The target was a bacterial short chain dehydrogenase.

Target sequence: MELQGKTALVTGATAGIGRDIARTLAGAGARVVVTGRDPERGAETAAAIEAEGGTAGFVVADLGDLDSLRALADEVGEVDILVNNAGIFPFAPAIEQDVATYEQLFAVNVRAPFFLTAALVPKMAAKGEGVIVNVSSIAASIAVPDSSVYSATKVKL

Starting binder sequence: PSLKDLLLPLLLPVLLGLSERIRKNDDDDDVEITVEPPDDDTTIIIFRFRENDGIITIPITIYRIR

Structure prediction before any mutation:
Amino acid sequence: MELQGKTALVTGATAGIGRDIARTLAGAGARVVVTGRDPERGAETAAAIEAEGGTAGFVVADLGDLDSLRALADEVGEVDILVNNAGIFPFAPAIEQDVATYEQLFAVNVRAPFFLTAALVPKMAAKGEGVIVNVSSIAASIAVPDSSVYSATKVKL
Amino acid sequence: PSLKDLLLPLLLPVLLGLSERIRKNDDDDDVEITVEPPDDDTTIIIFRFRENDGIITIPITIYRIR
């Protein structure tokens, strides 16, 4: 197995592409920690991986909450692979978005990947091996001339 | 091989499936996939495709940590 003995943390892994990534890494022999806000969907994803013969666990985390991110990093400890896939995009024109929406968008799309990377990369570097995968979420630039807030939050990584 | 070298072939088919899932019922199959010149530590894969009235750009970066 290509990833035997490796541990991966996947954010936004309870549905969509994040779930597909988590299942693929587990199928290659990695132990996969699935994280997300929904404990039922998280448990279902972990159970599906284990039913396929993989190894998985689920850790509840709110990526918009810095204390939750720190707790997540502490709980998972050393990982070999970090997949930053979680993201949000409020579907509204930029001129209609308020400050709270911008702050939530930055917290989930920029701050969370940045802090997880900052918490986990030193451990990867100490053992001389690791990979960070940053998956940008889908950006819709339709009829909105300026989706720069969303694009900037993903690019900083 | 590095861990990044092991990961890339595993992830590419999954990521290619992303473009197909997003572009359902597209009459104009304009999917552009750009892989920027590799270096030892970084691979960038960029998906660009048209959906509805806009252009969606999805960058995926893979960083090797030494």

All structures and binding effects described here are model predictions, and experiments might show otherwise.

The first mutant, L3→Y, was predicted to diminish binding. In the binder's first helix, L3 lay against target K6, D80, I81, E129, G130 and V131. Tyrosine kept these neighbours and added hydrogen bonds to the D80 and G130 backbone, while binder L10 lost contact with target E2. The new bonds may not have repaid the cost of fitting a bulkier ring. The starting design remained the current lead.

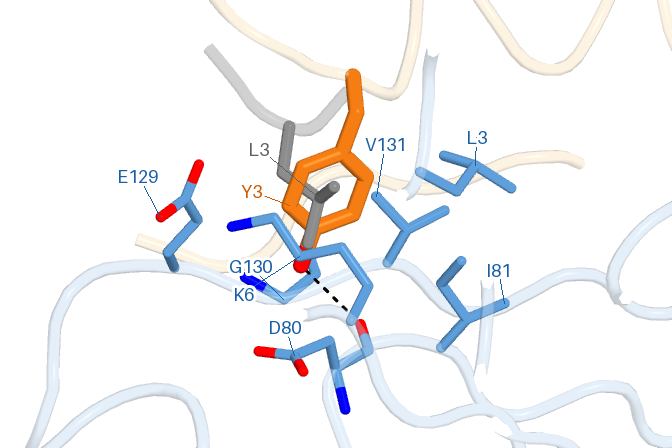
L3→Y among target L3, K6, D80, I81, E129, G130 and V131, with the old side chain gray, the new one orange and target residues blue. Here and below, any dashes link polar atoms that lie close in one sampled model; the text follows the consensus of the predictions, so the two can differ.

I62→M, in the binder's third strand, left predicted binding about the same. Isoleucine rested on target V133, and the longer methionine also reached V131. Either hydrophobic side chain appeared to suit this patch, and the replacement was not adopted.

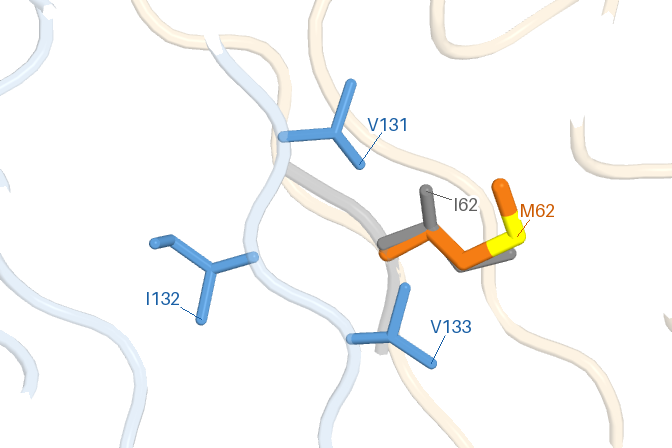
I62→M beside target V131, I132 and V133.

R66→K was not expected to change affinity appreciably. At the binder's C-terminus, both residues only grazed target A125 and G128, and the positive charge was conserved. Arginine was retained.

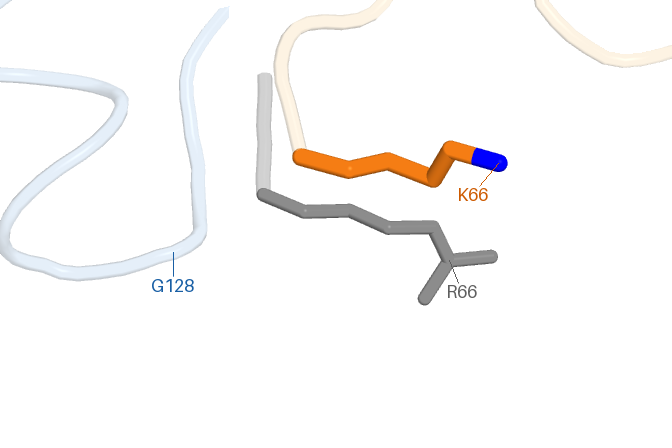
R66→K near target G128.

E32→T was predicted to boost binding and became the current lead. Neither residue, in the binder's first strand, made steady contact with the target. Elsewhere, binder T57 gained a backbone hydrogen bond with target I138, while binder L10 lost target E2 and binder V14 lost target I21. Threonine favors β-strands, so it may have acted indirectly by steadying the binder's sheet.

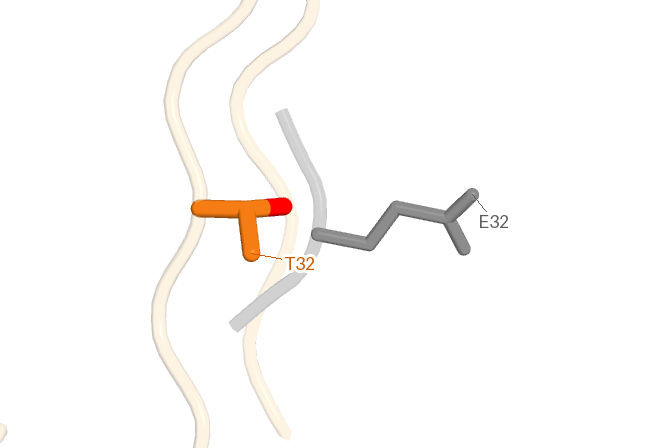
E32→T, with no target residue close enough to be drawn.

With P59→N + T61→D, the modelled interaction got weaker. The original third-strand residues paired backbone to backbone with target S136 and N134, respectively. In the mutant the pose shifted, and those links gave way to hydrogen bonds from N59 to target N134 and from D61 to target S136. Disrupted strand pairing was a plausible cause, though neither replacement could be blamed individually. Both were dropped.

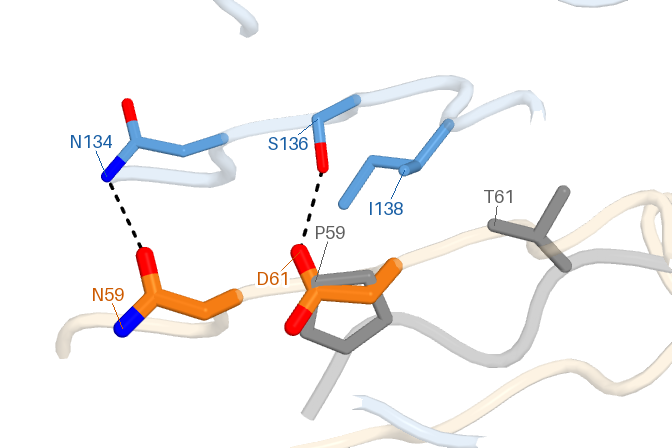
P59→N + T61→D near target N134, S136 and I138, with the old binder laid onto the new pose.

Predicted binding was much weaker for K4→E + I60→L, and the pair was discarded. Binder position 4 only brushed target V131 with either charge. I60 lay on target V135, and leucine touched V133 as well. Binder L6 gained contact with target E2, but the backbone bond between binder T57 and target I138 disappeared. Losing a β-branched residue may have loosened the strand, although the charge reversal could also have contributed.

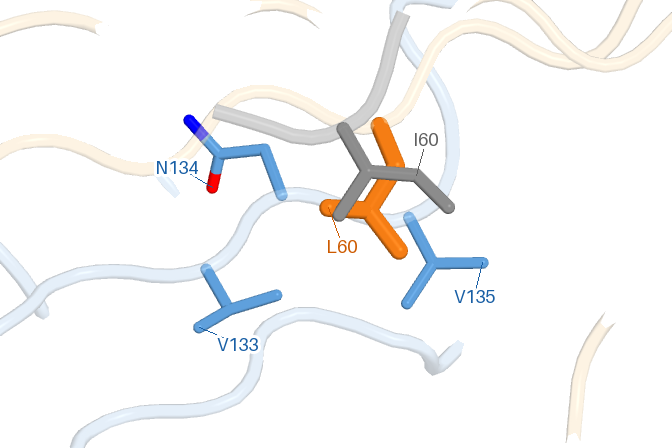
I60→L beside target V133, N134 and V135.

V14→L was expected to reduce affinity. From the binder's first helix, valine met I17, D20 and T24 on a target helix. Leucine kept D20 and reached I21 but gave up I17 and T24, suggesting that the compact valine fitted better between the helices. Valine stayed.

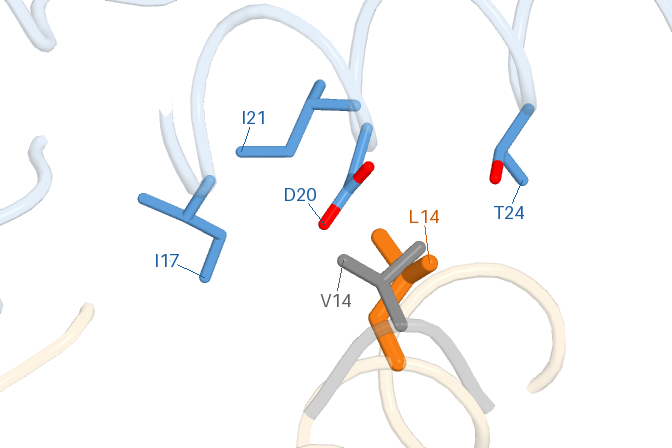
V14→L against target I17, D20, I21 and T24.

T57→Q was predicted to destabilize the complex and was not kept. Binder T57 formed a backbone hydrogen bond with target I138, whereas glutamine made no steady contact. Because that bond did not involve the side chain, threonine probably helped by holding the third strand in an extended shape.

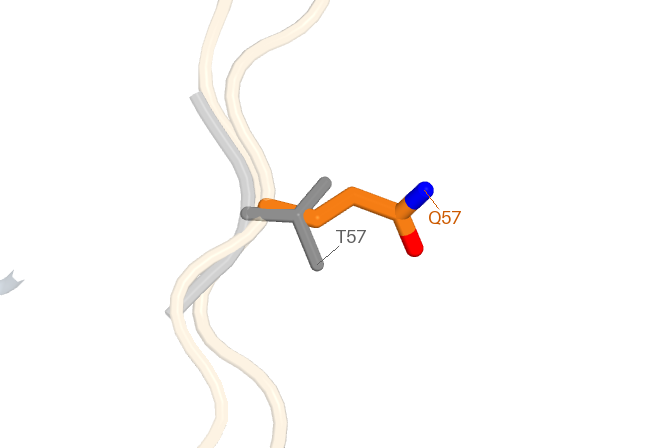
T57→Q, with the old binder laid onto the new pose and no target residue close enough to be drawn.

For T57→L + R66→H, predicted binding was weaker. Leucine lost the backbone bond to target I138 and only skimmed A140, while histidine remained marginal near target A125, G128 and E129. Gains elsewhere, from binder L10, L18 and T61 to target E2, I17 and N134, respectively, did not compensate. The resemblance to T57→Q pointed toward position 57, without excluding an effect of histidine. The current lead was unchanged.

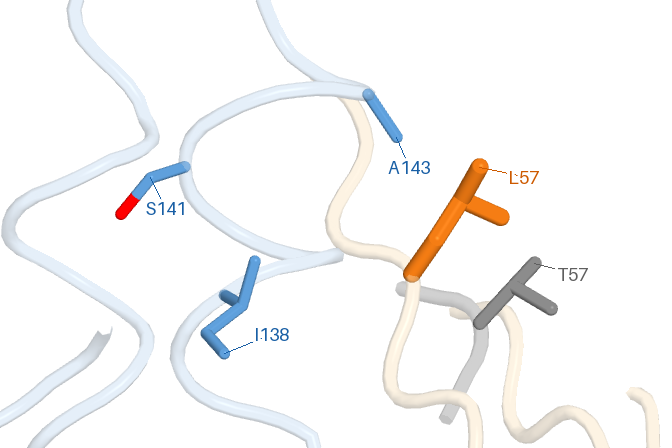
T57→L near target I138, S141 and A143.

L11→R was predicted to diminish binding sharply. L11, in the binder's first helix, sat against target I21, and with arginine the binder could not be placed reliably on the target. A long, charged side chain was presumably a poor match for this nonpolar surface, and it was rejected.

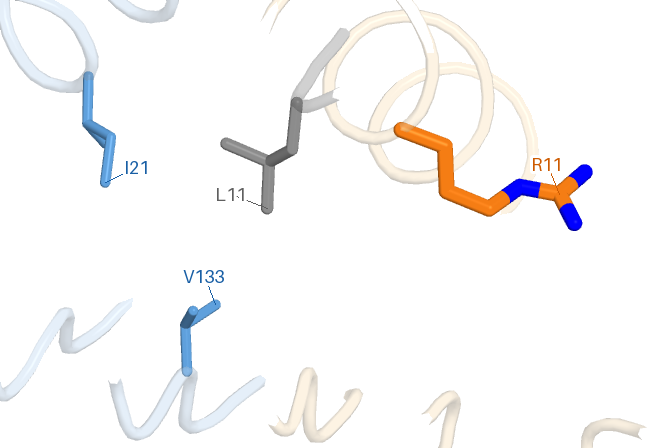
L11→R near target I21 and V133, with the mutant laid onto the earlier design's pose.

L11→Q was expected to reduce affinity greatly. The leucine contact with target I21 again gave way to an uncertain binding arrangement. Since glutamine is neutral, charge alone could not account for both results, and the loss of leucine's hydrophobic fit seemed the likelier explanation. Leucine was retained.

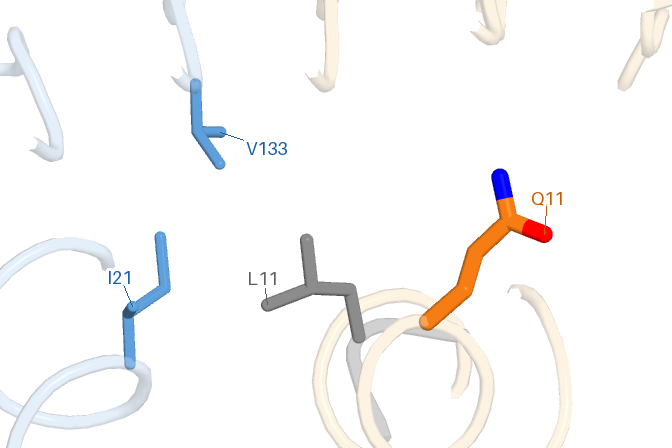
L11→Q near target I21 and V133, with the mutant laid onto the earlier design's pose.

The modelled interaction was essentially unchanged by I55→K + P59→M. Binder I55 had no steady partner, whereas lysine paired through its backbone with target A140. Methionine preserved proline's backbone pairing with target S136 and added a hydrogen bond from its own backbone to that residue, but lost proline's packing there. The extra bonds brought no net benefit, and neither replacement was carried forward.

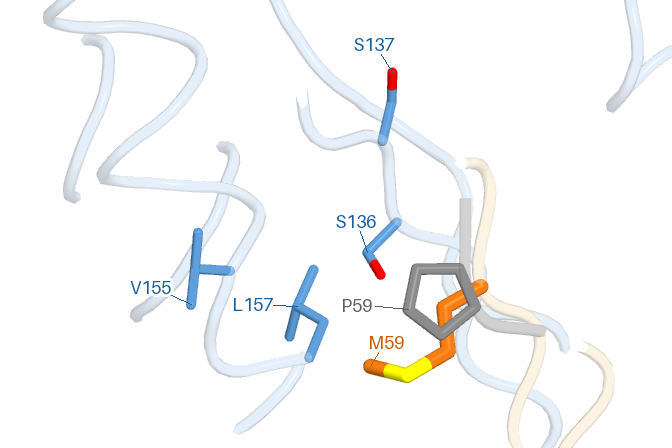
P59→M beside target S136, S137, V155 and L157.

I55→T + I60→M was predicted to destabilize the complex. Binder position 55 lacked steady contact before and after, while methionine spread from target V135 onto V133, as leucine had. Both mutants lacking I60 thus fared worse despite wider contact, consistent with a preference for β-branching, although each carried a second replacement. Both isoleucines stayed.

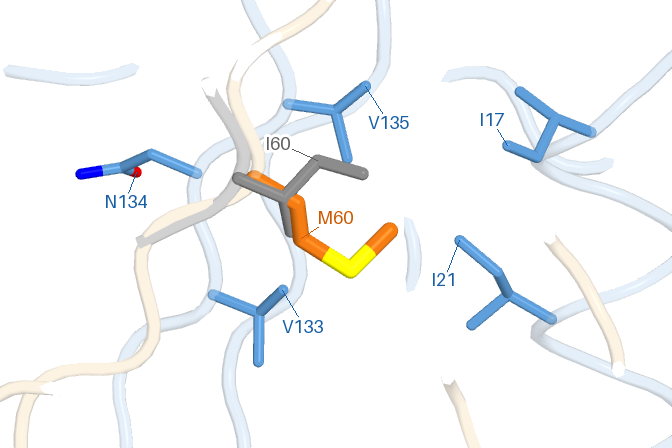
I60→M among target I17, I21, V133, N134 and V135.

L10→K + P59→T was expected to enhance affinity, and both replacements entered the current lead. Binder L10 had touched target L3 and A28. Lysine kept A28 and exchanged L3 for E2, with which it formed a salt bridge. Threonine maintained the pairing with target S136 and added a further backbone hydrogen bond to it, as the amide hydrogen absent from proline would allow. Binder L15, L18 and R21 gained contacts with target I21, I17 and G16, respectively, while binder L3 lost target I81. Either replacement, or both, could have produced the gain.

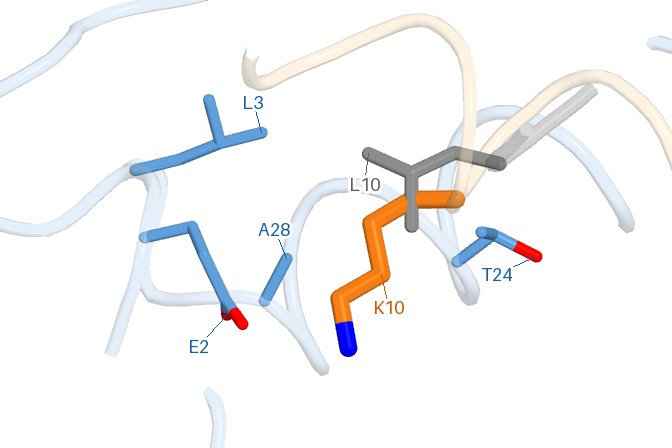
L10→K among target E2, L3, T24 and A28.

I55→L made little difference to predicted binding. Unlike isoleucine, leucine paired through its backbone with target A140. As with lysine at this binder position, extending the strand pairing offered no evident advantage, and the replacement was set aside.

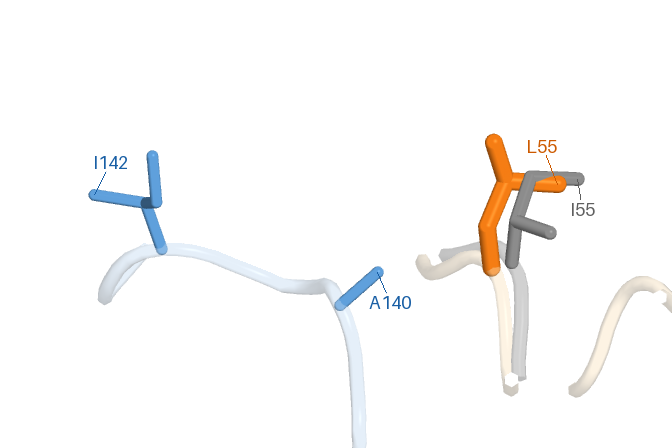
I55→L near target A140 and I142.

L7→A was predicted to stabilize the complex and joined the current lead. In the binder's first helix, leucine had pressed on target I81 and V131, whereas alanine only lightly touched target L3 and I81. Binder L3 regained target I81, and binder L11 left target I21 and was now found against L25. The smaller, helix-favoring residue may have let the helix settle more comfortably, since its own contacts did not explain the gain.

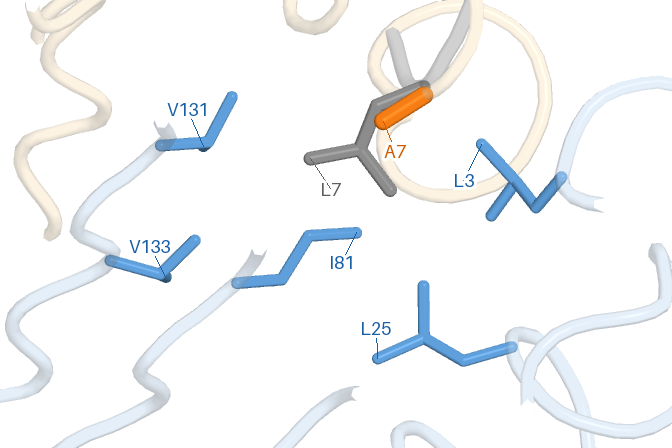
L7→A among target L3, L25, I81, V131 and V133.

D27→G had no clear effect on expected affinity and was not adopted. This binder loop position made no steady target contact with either residue. Binder K10 lost its contact with target A28, apparently at little cost.

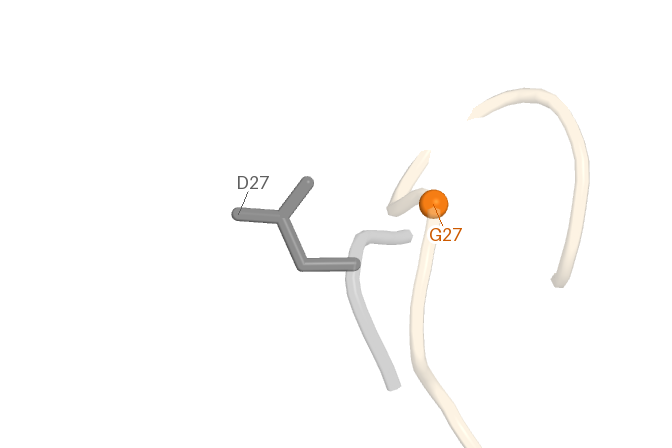
D27→G, with no target residue close enough to be drawn.

With L11→M + I55→L, the modelled interaction got much weaker. The pose shifted, and methionine lost leucine's contact with target L25 without finding another. L55 paired with target A140, where isoleucine had only grazed I138. Binder L15 and R21 lost target I21 and I17, respectively, and binder T59 lost its extra bond to target S136. Because I55→L had been neutral in an earlier design, methionine was the likelier cause. Neither was kept.

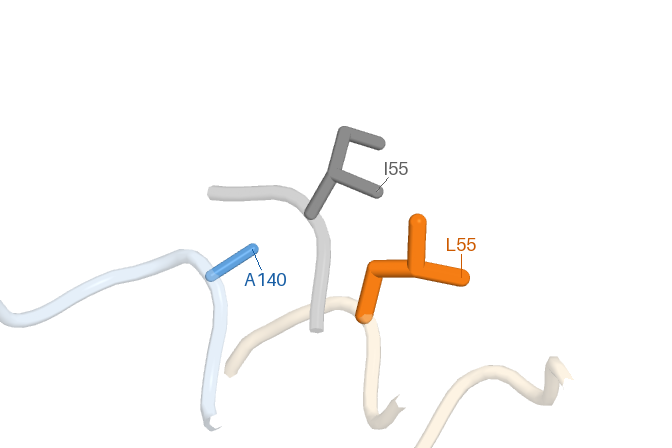
I55→L beside target A140.

L11→M alone was predicted to diminish binding severely. Methionine contacted target I21 instead of L25, and binder R21 again lost target I17. This replacement was therefore sufficient for a large loss. Taken with arginine and glutamine, it suggested that the site required leucine's branched shape as well as its hydrophobicity, and L11 was retained.

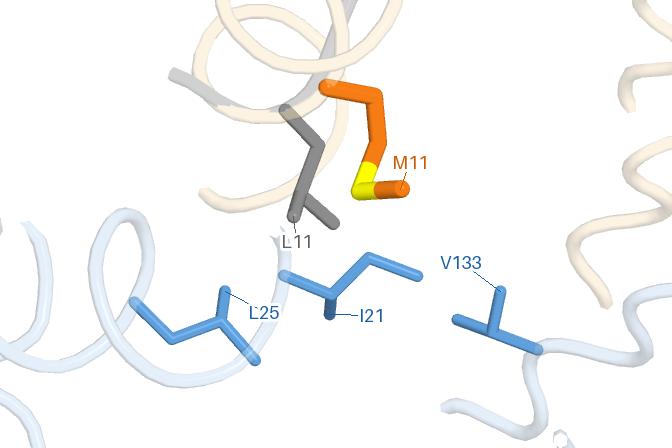
L11→M among target I21, L25 and V133.

The best design overall carried L7→A + L10→K + E32→T + P59→T. Its predicted binding was much stronger than that of the starting design, and its interface was modelled with confidence.

Final binder sequence: PSLKDLALPKLLPVLLGLSERIRKNDDDDDVTITVEPPDDDTTIIIFRFRENDGIITITITIYRIR

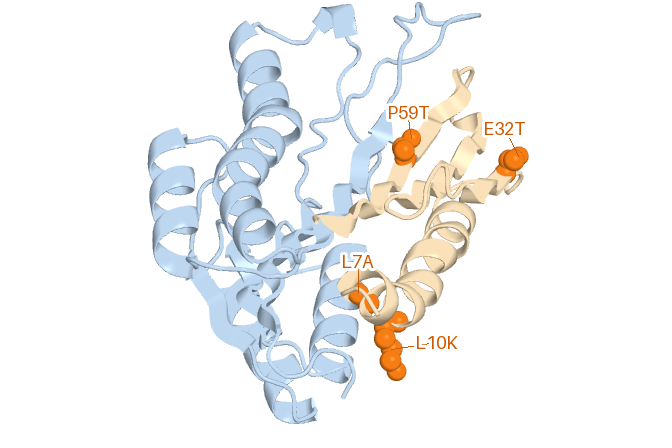
The final complex, with the target pale blue, the binder pale orange and side chains that differ from the start shown as orange spheres.

Overall, the predictions favored a binder that paired a strand with the target's G130–I138 stretch and laid a helix over the neighbouring hydrophobic surface. Binder T57, T59, T61, Y63 and I65 made backbone hydrogen bonds with target I138, S136, N134, I132 and G130, respectively. Hydrophobic I58, I60, I62 and I65 covered target V155, V135, V133 and the V121/M124/A125 patch. Threonine was preferred at binder position 57 and, less certainly, isoleucine at 60, while position 62 also accepted methionine.

On the binder helix, the predictions favored leucine at position 3 against target I81 and V131, a small residue at 7, leucine at 11 against target L25, and compact valine at 14 against target D20, I21 and T24. Binder L15 and L18 covered target I21 and I17, and K10 and R21 formed salt bridges with target E2 and D20, although their individual contributions were not isolated. Away from the interface, threonine was favored over glutamate at binder position 32.

The changes to avoid, according to the predictions, were arginine, glutamine or methionine at binder position 11, bulkier residues at 3 and 14, and replacements that broke the strand pairing. Added contacts or hydrogen bonds did not by themselves strengthen predicted binding.